# Nanobody replacements against a bacterial ParB/Sulfiredoxin domain-containing protein

The target, a bacterial ParB/Sulfiredoxin domain-containing protein: MLMSNPELPRLYTPGVVVRRSRLGVVNPETPISVYKDAAGNHALADGNHRSYKAWVLGIAGPERVVIGTIQKDVSQDPDFRPISDLRVIED

The starting binder, a nanobody of 114 residues: QVQLQESGGGLVQAGGSLRLSCAASGSVSSILAMGWYRQAPGKQREFVAISFDSYIKYAGSVKGRFTISRDNAKNTVYLQMNSLEPEDTAVYYCNVNTLRGRYWGQGTQVTVSA

Modelled complex:
């Protein structure tokens, strides 16, 4: 069954990259850490490689652990980019 | 742009085996994951198996009977299907996920007779 791919959290830090070699070894089902805004939207604190790999695979994203809150509105601030914007660098 | 060429489907009796192949060409250096989905008549397309380097995942209904493998030098993914059951009858689709998007094959029919 092709599961609906739930919305993955947006990037907390703009311009981050993932390394191709790390994508080969990370487990995309290992829980990730997020920040939460007042409306309940998530921004990714830790788990860039895992989240990108889940997005590529089209699988349900990993469980999220909320580790803090943020004052900015994740849904409105353009600095919170989607996971698909991550640049993969060869290493 | 990635082009996919599937082969290996056919008619087989229950308990038999088939091996599906899907060769990718074009912008193949961007390929991350390769896998298989299937669609039976009157049902939604469902996940079968996927491979991303050493990460492999199977649908529960095929685990232990189907084996996915890749030949990265040939950009080809395989699905070895053993102990086939009539419920495995479906069109099987190759799926390739790249840095630029997802690509689907045309599908190959697998029919398992009782």
């Amino acid at each position: 069954m092709l599961m609906s791919n739930p919305e993955l959290p947006r990037l907390y830090t703009p311009g981050v990259v993932v390394r191709r070699s790390r994508l080969g070894v990370v487990n995309p089902e290992t829980p990730i850490s997020v920040y939460k805004d007042a409306a309940g939207n998530h921004a990714l604190a830790d788990g860039n490689h895992r989240s990108y790999k889940a997005w590529v695979l089209g699988i349900a994203g990993p469980e999220r652990v909320v580790i803090g809150t943020i004052q900015k509105d994740v849904s409105q601030d353009p600095d919170f980019r989607p996971i698909s914007d991550l640049r993969v660098i060869e290493d | 742009q990635v082009q996919l060429q599937e082969s290996g489907g056919g008619l087989v009796q229950a308990g038999g085996s088939l091996r599906l192949s899907c060769a990718a060409s074009g912008s193949v250096s961007s390929i991350l994951a390769m896998g298989w989905y299937r669609q039976a008549p009157g049902k939604q397309r469902e996940f079968v198996a996927i491979s991303f380097d050493s990460y492999i995942k199977y649908a529960g209904s095929v685990k232990g009977r189907f084996t996915i493998s890749r030949d990265n030098a040939k950009n080809t993914v395989y699905l070895q299907m053993n102990s086939l059951e009539p419920e495995d009858t479906a069109v099987y689709y190759c799926n390739v996920n790249t840095l630029r998007g997802r690509y689907w094959g045309q599908g190959t029919q697998v029919t398992v007779s009782a």

The starting site centred on the target's helical residues Arg20, Leu23, Gly24, Lys53, Val56 and Leu57, with loop residues Pro28, Glu29 and Val88 around them and Leu2 near the chain's start. The binder met this mix of hydrophobic and charged side chains mainly through CDR2, helped by CDR1, CDR3 and framework Tyr37.

All structures and outcomes here were computed, and none was measured in an assay. Each mutant was made from, and compared with, the best design so far, called the working design. Numbering is sequential along each chain and follows no antibody scheme.

## 1. D53T

The binder's Asp53, in CDR2, formed a salt bridge with target Arg20 and rested against Gly24. With threonine there, the modelled interaction got weaker, and the mutant had no reliable pose. Threonine can hydrogen-bond but carries no charge, so the lost pairing with arginine was the likely cost.

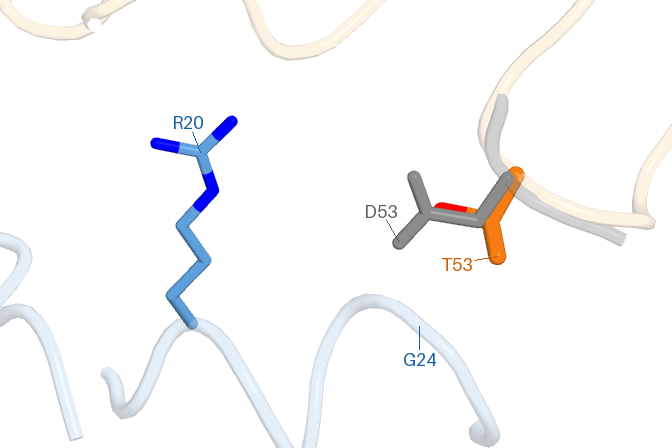
D53T beside target Arg20 and Gly24, with the old side chain gray, the new one orange and the target's residues blue. Dashes in these pictures mark polar contacts in a single prediction; only those that persist from model to model count as bonds in the text.

## 2. L32Q/R102P

In CDR1, Leu32 lay against target Arg20 and Val56, while Arg102 in CDR3 only grazed target Leu57 and Gly58. The two replacements strengthened the modelled interaction, and this mutant became the working design.

The pose shifted. Gln32 had no consistent partner, Pro102 just brushed target Asn5, and binder Asn97 stopped packing against target Val56. However, binder Ser30 gained a backbone hydrogen bond to target Arg20 and a hydrogen bond to Glu90, and binder Ile31 settled against that same arginine. The benefit probably came from this reseating of CDR1, though neither replacement could be credited alone.

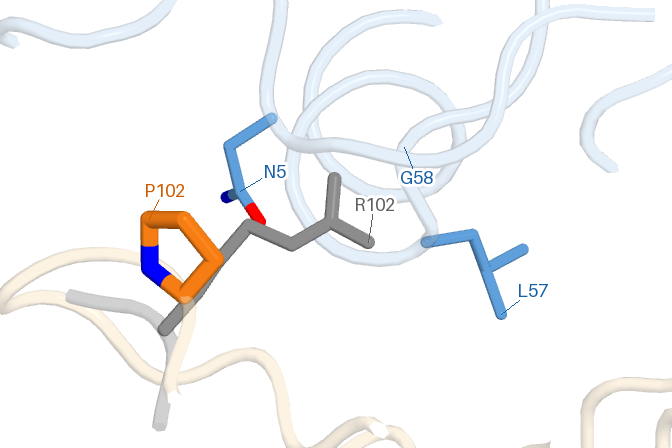
R102P with target Asn5, Leu57 and Gly58.

## 3. S30D/P102S

Binder Ser30 now linked target Arg20 and Glu90, and Pro102 lightly touched target Asn5. The modelled interaction became much weaker, with no dependable pose. Aspartate may have been repelled by the target's Glu90, but serine could also have loosened CDR3, and this mutant did not separate the two effects.

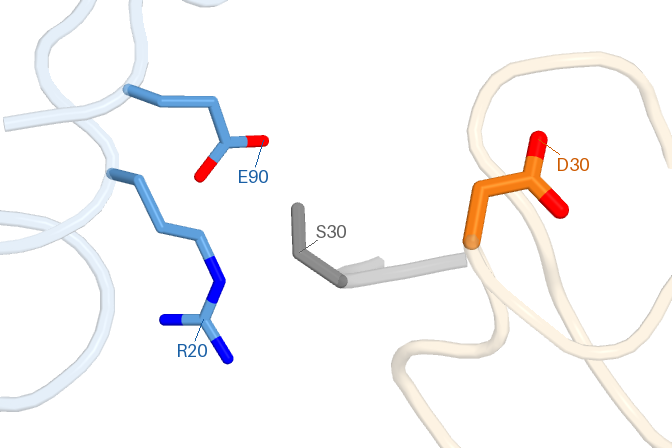
S30D, laid onto the earlier design's pose, with target Arg20 and Glu90.

## 4. S30R/I31T

These replacements took out Ser30, with its hydrogen bonds to target Arg20 and Glu90, and Ile31, which packed against target Arg20 and Val56. A large drop in the modelled interaction followed, and the binder could not be placed with confidence. Arginine could in principle pair with the glutamate, but it is much longer than serine and would sit near another arginine. Threonine also offered less hydrophobic surface, so either change might have been responsible.

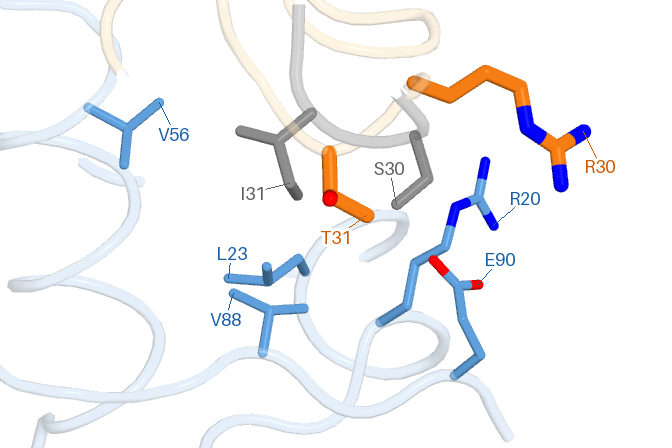
S30R/I31T with target Arg20, Leu23, Val56, Val88 and Glu90.

## 5. F52L/N97S

The CDR2 residue Phe52 packed against target Arg20, Leu23, Lys53 and Leu57. Asn97, in CDR3, hydrogen-bonded to target Asn5 and to the backbone of Val56 and Leu57. This mutant's modelled interaction was far weaker and its pose uncertain. Serine may have been too short to keep the asparagine's hydrogen bonds, although a contribution from the smaller leucine could not be excluded.

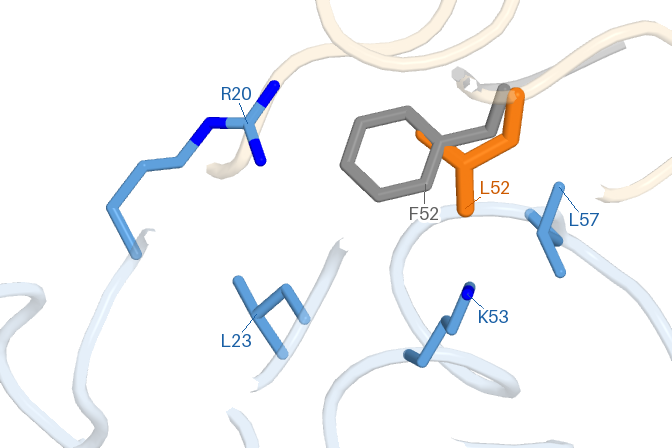
F52L, laid onto the earlier design's pose, with target Arg20, Leu23, Lys53 and Leu57.

## 6. K57V

The binder's Lys57, in CDR2, made a salt bridge with target Glu29 and leaned on Ile59. Valine weakened the modelled interaction sharply and left no convincing pose. Although hydrophobic enough to suit an isoleucine neighbour, it lacked the charge and reach that the glutamate probably required.

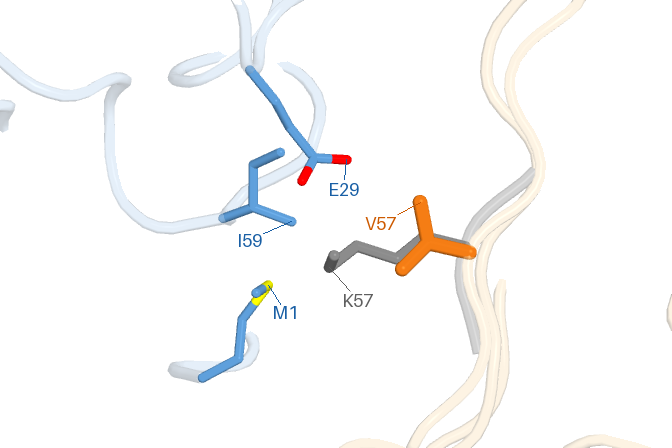
K57V, laid onto the earlier design's pose, with target Met1, Glu29 and Ile59.

## 7. K57E

The same lysine, paired with target Glu29 and touching Ile59, became glutamate. The modelled interaction was again much weaker, without a trustworthy pose. Reversing the charge presumably turned an attraction into a repulsion.

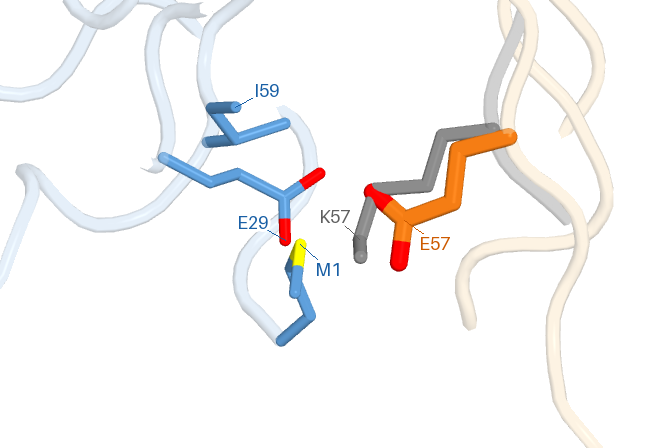
K57E, laid onto the earlier design's pose, with target Met1, Glu29 and Ile59.

## 8. K57H

Histidine next took the lysine's place beside target Glu29 and Ile59. The modelled interaction fell steeply, and no pose was well supported. Histidine is shorter and mostly uncharged at neutral pH. Together, the three replacements suggested that this position needed a positive charge on a long, flexible side chain.

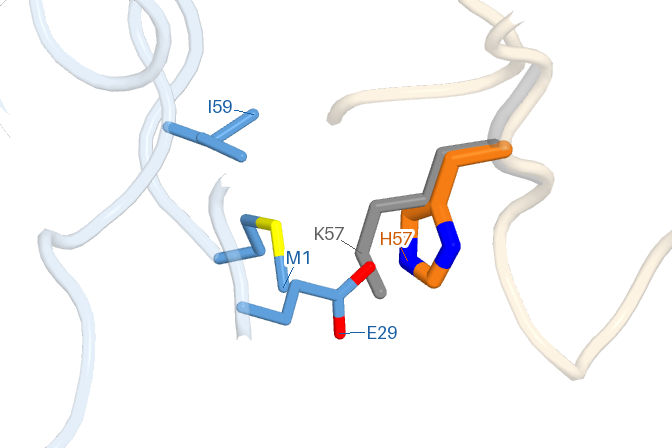
K57H, laid onto the earlier design's pose, with target Met1, Glu29 and Ile59.

## 9. Y55R

Binder Tyr55, also in CDR2, packed against target Pro28 and Leu57 and hydrogen-bonded to Glu29. Arginine made the modelled interaction far weaker and the placement unreliable. A positive charge might seem a match for the glutamate, but arginine probably could not reproduce the ring's fit against proline and leucine.

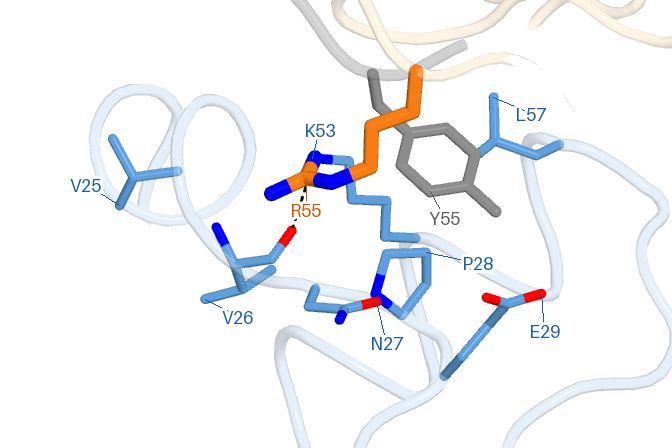
Y55R with target Val25, Val26, Asn27, Pro28, Glu29, Lys53 and Leu57.

## 10. I50F

Ile50, in the binder's CDR2, rested on target Leu57. With phenylalanine, the modelled interaction weakened greatly and no clear pose emerged. Both side chains are hydrophobic, so the likely problem was shape: a larger, rigid ring may have crowded the leucine or nearby binder residues.

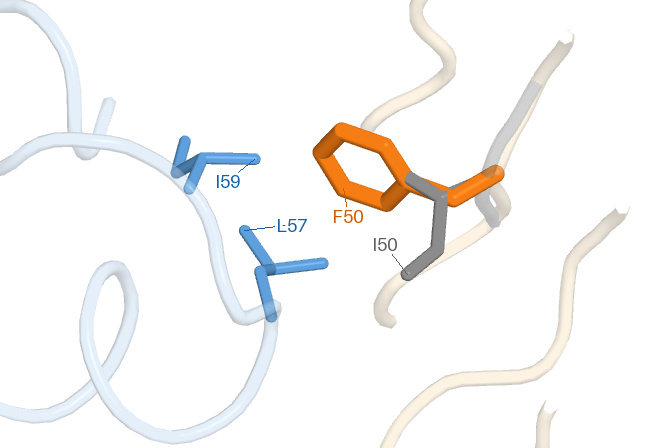
I50F, laid onto the earlier design's pose, with target Leu57 and Ile59.

## 11. F52D

Aspartate replaced binder Phe52, which lay against target Arg20, Leu23, Lys53 and Leu57. The result was a much weaker modelled interaction, with the pose in doubt. Despite the two basic neighbours, this spot probably called for hydrophobic packing against the leucines and the lysine's carbon chain, where burying a charge would be costly.

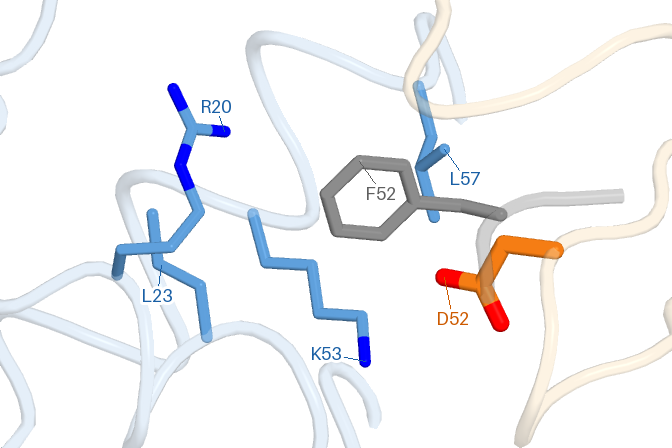
F52D with target Arg20, Leu23, Lys53 and Leu57.

## 12. Y55S/L99I

Binder Tyr55 contacted target Pro28, Glu29 and Leu57, while Leu99 in CDR3 packed against target Tyr52 and Val88. The modelled interaction got far weaker, and the mutant lacked a credible pose. Serine kept a hydroxyl but lost the ring and its reach, consistent with the arginine result at position 55. Isoleucine's share of the effect remained unknown.

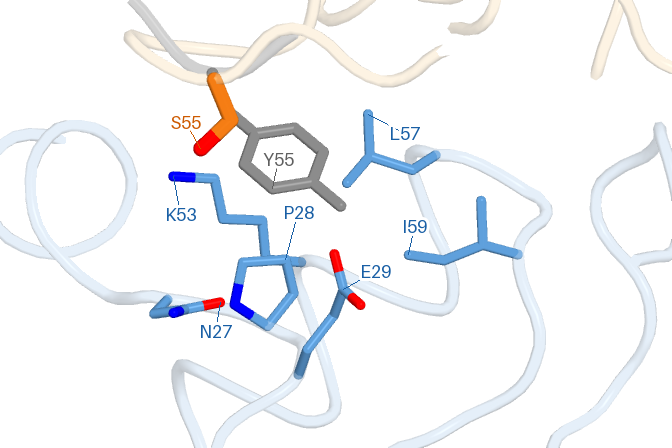
Y55S, laid onto the earlier design's pose, with target Asn27, Pro28, Glu29, Lys53, Leu57 and Ile59.

## 13. L99A

This replacement trimmed binder Leu99, which sat against target Tyr52 and Val88, to a methyl group. The modelled interaction grew stronger, and the mutant was carried forward as the working design.

Ala99 only skimmed target Tyr52 and Trp55, but binder Asn97 regained its packing against target Val56. Removing bulk may have let CDR3 settle closer to the helix, which would have been worth more than the leucine's own contacts.

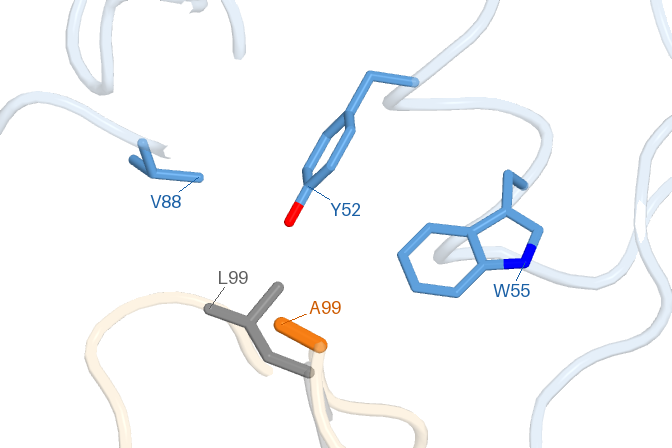
L99A with target Tyr52, Trp55 and Val88.

## 14. S51D/G101Y

Ser51 in CDR2 had only slight contact with target Leu57, as did Gly101 in CDR3 with target Met3. Replacing both left the modelled interaction much weaker and the pose unresolved. Such faint contacts did not explain the loss. A charge near the leucine, or bulk in place of a flexible glycine, may have disturbed the loops.

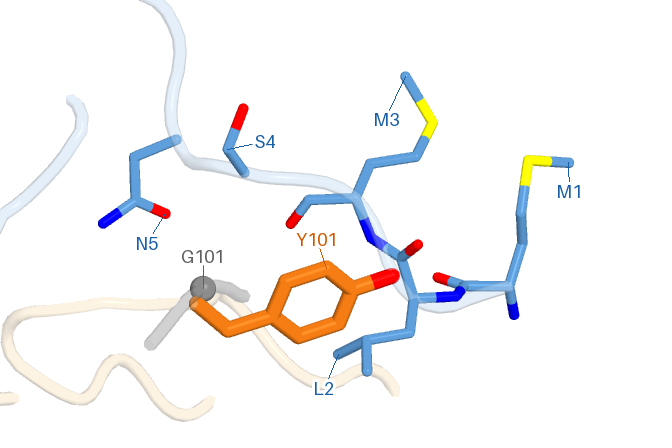
G101Y, laid onto the earlier design's pose, with target Met1, Leu2, Met3, Ser4 and Asn5.

## 15. F52L/P102R

Binder Phe52 still packed against target Arg20, Leu23, Lys53 and Leu57, and Pro102 now lay on target Met3. This pair gave a stronger modelled interaction and became the working design.

Leu52 kept the packing against target Lys53 and Leu57. Arg102, the starting residue restored, lay against target Trp55 and hydrogen-bonded to its backbone, contacts it had not made at the start. That attachment was a plausible source of the gain, though neither replacement was tested alone. Leucine's acceptance here cast suspicion on N97S in mutant 5, but the surrounding sequence had also changed.

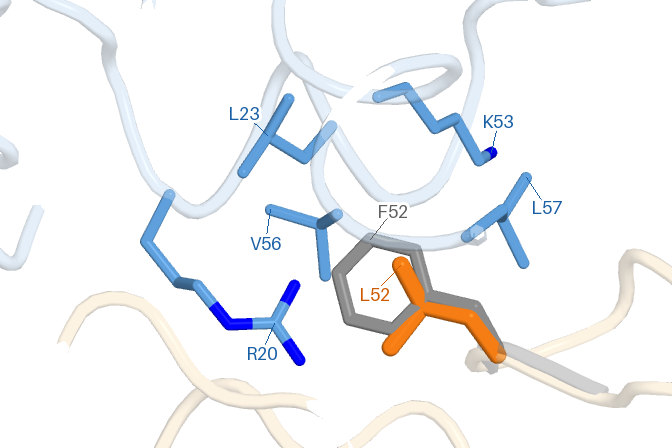
F52L with target Arg20, Leu23, Lys53, Val56 and Leu57.

## 16. A33P/S51Q

Ala33, in CDR1, packed against target Val56 and Leu57, and binder Ser51 grazed the same leucine. The modelled interaction dropped markedly, with no secure pose. Proline could have distorted the backbone at a close contact, or glutamine could have been too large for its place.

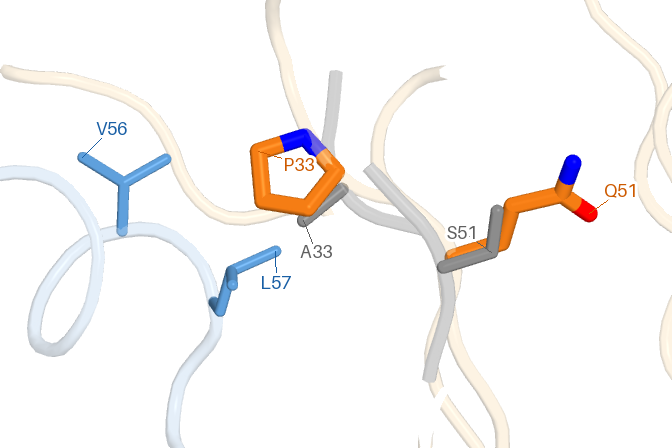
A33P/S51Q with target Val56 and Leu57.

## 17. S51T/Y55R

Binder Ser51 made glancing contact with target Leu57, whereas Tyr55 packed against target Pro28, Leu57 and Ile59 and hydrogen-bonded to Glu29. The mutant had a far weaker modelled interaction and no settled pose. Y55R alone had done the same in an earlier design, so losing the ring was probably enough, and little could be concluded about threonine.

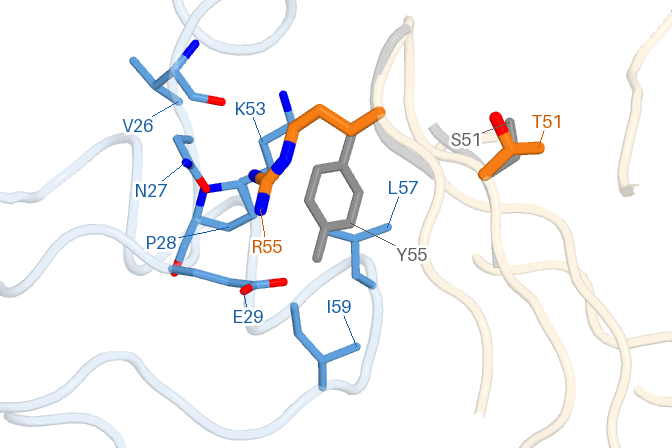
S51T/Y55R, laid onto the earlier design's pose, with target Val26, Asn27, Pro28, Glu29, Lys53, Leu57 and Ile59.

## 18. S30D

Binder Ser30, still hydrogen-bonded to target Glu90 and through a backbone bond to Arg20, became aspartate with no other change. The modelled interaction weakened severely, and the pose was unreliable. This isolated one replacement from mutant 3. A carboxylate would likely repel the glutamate and, unlike serine, could not normally donate a hydrogen bond to it.

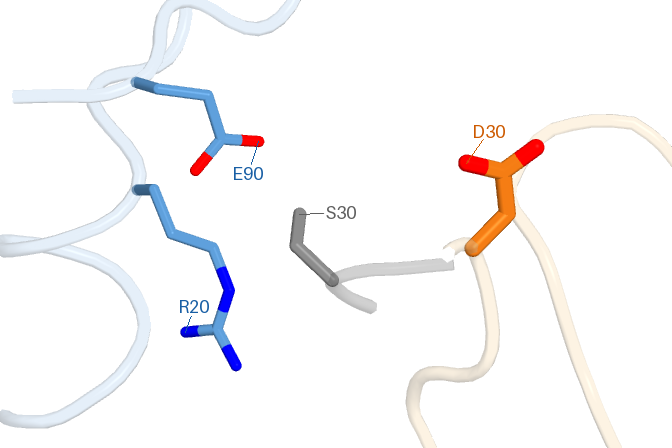
S30D, laid onto the earlier design's pose, with target Arg20 and Glu90.

## 19. A33H/T98N

Binder Ala33 sat against target Val56 and Leu57, and Thr98 in CDR3 just reached target Trp55. Much weaker modelled interaction resulted, with no firm placement. Histidine may have been too bulky for the space alanine filled, though the asparagine could also have contributed.

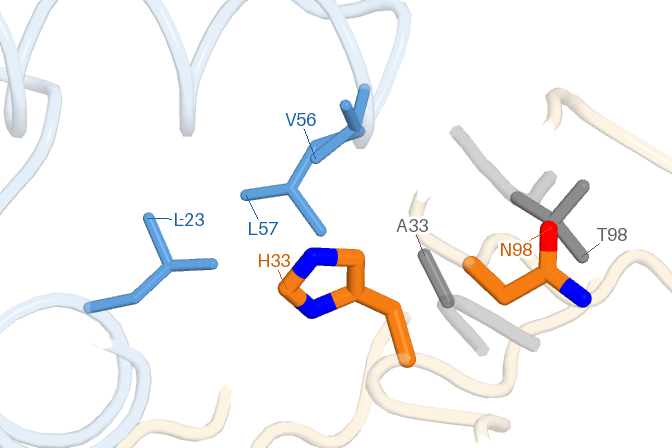
A33H/T98N with target Leu23, Val56 and Leu57.

## The best design and what the predictions favor

The best design overall was mutant 15: QVQLQESGGGLVQAGGSLRLSCAASGSVSSIQAMGWYRQAPGKQREFVAISLDSYIKYAGSVKGRFTISRDNAKNTVYLQMNSLEPEDTAVYYCNVNTARGRYWGQGTQVTVSA

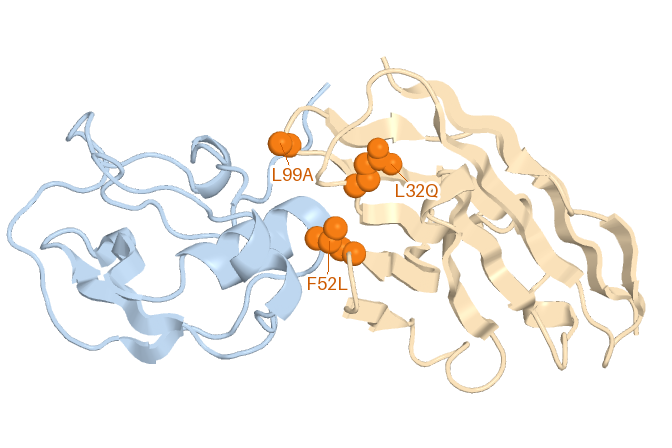
The whole final complex, with the target pale blue, the binder pale orange and the side chains that differ from the start as orange spheres.

It carried L32Q/F52L/L99A relative to the start, position 102 having returned to arginine. Its modelled interaction was far stronger than the starting design's, and its interface was predicted with confidence.

The predictions favor a hydrophobic centre of modest side chains around target Val56 and Leu57, supplied by the binder's Ile31, Ala33, Ile50 and Leu52. Position 52 accepted phenylalanine or leucine. Binder position 55 appears to need a tyrosine-like ring, covering target Pro28, Leu57 and Ile59 while hydrogen-bonding to Glu29.

Around that centre, they favor matched polar partners: an acid at binder 53 for target Arg20, lysine at binder 57 for target Glu29, and a small hydrogen-bond donor at binder 30 for target Glu90. In CDR3, the preferred arrangement had a small residue at 99, with Asn97 and Arg102 bonding to the backbone of target Val56 and Trp55, respectively.

The predictions argue against breaking either salt bridge, placing an acid at binder 30 or 52, removing the ring at 55, or putting one at 50. Larger residues at binder 33 and 51 also warrant caution, although those were tested only in pairs.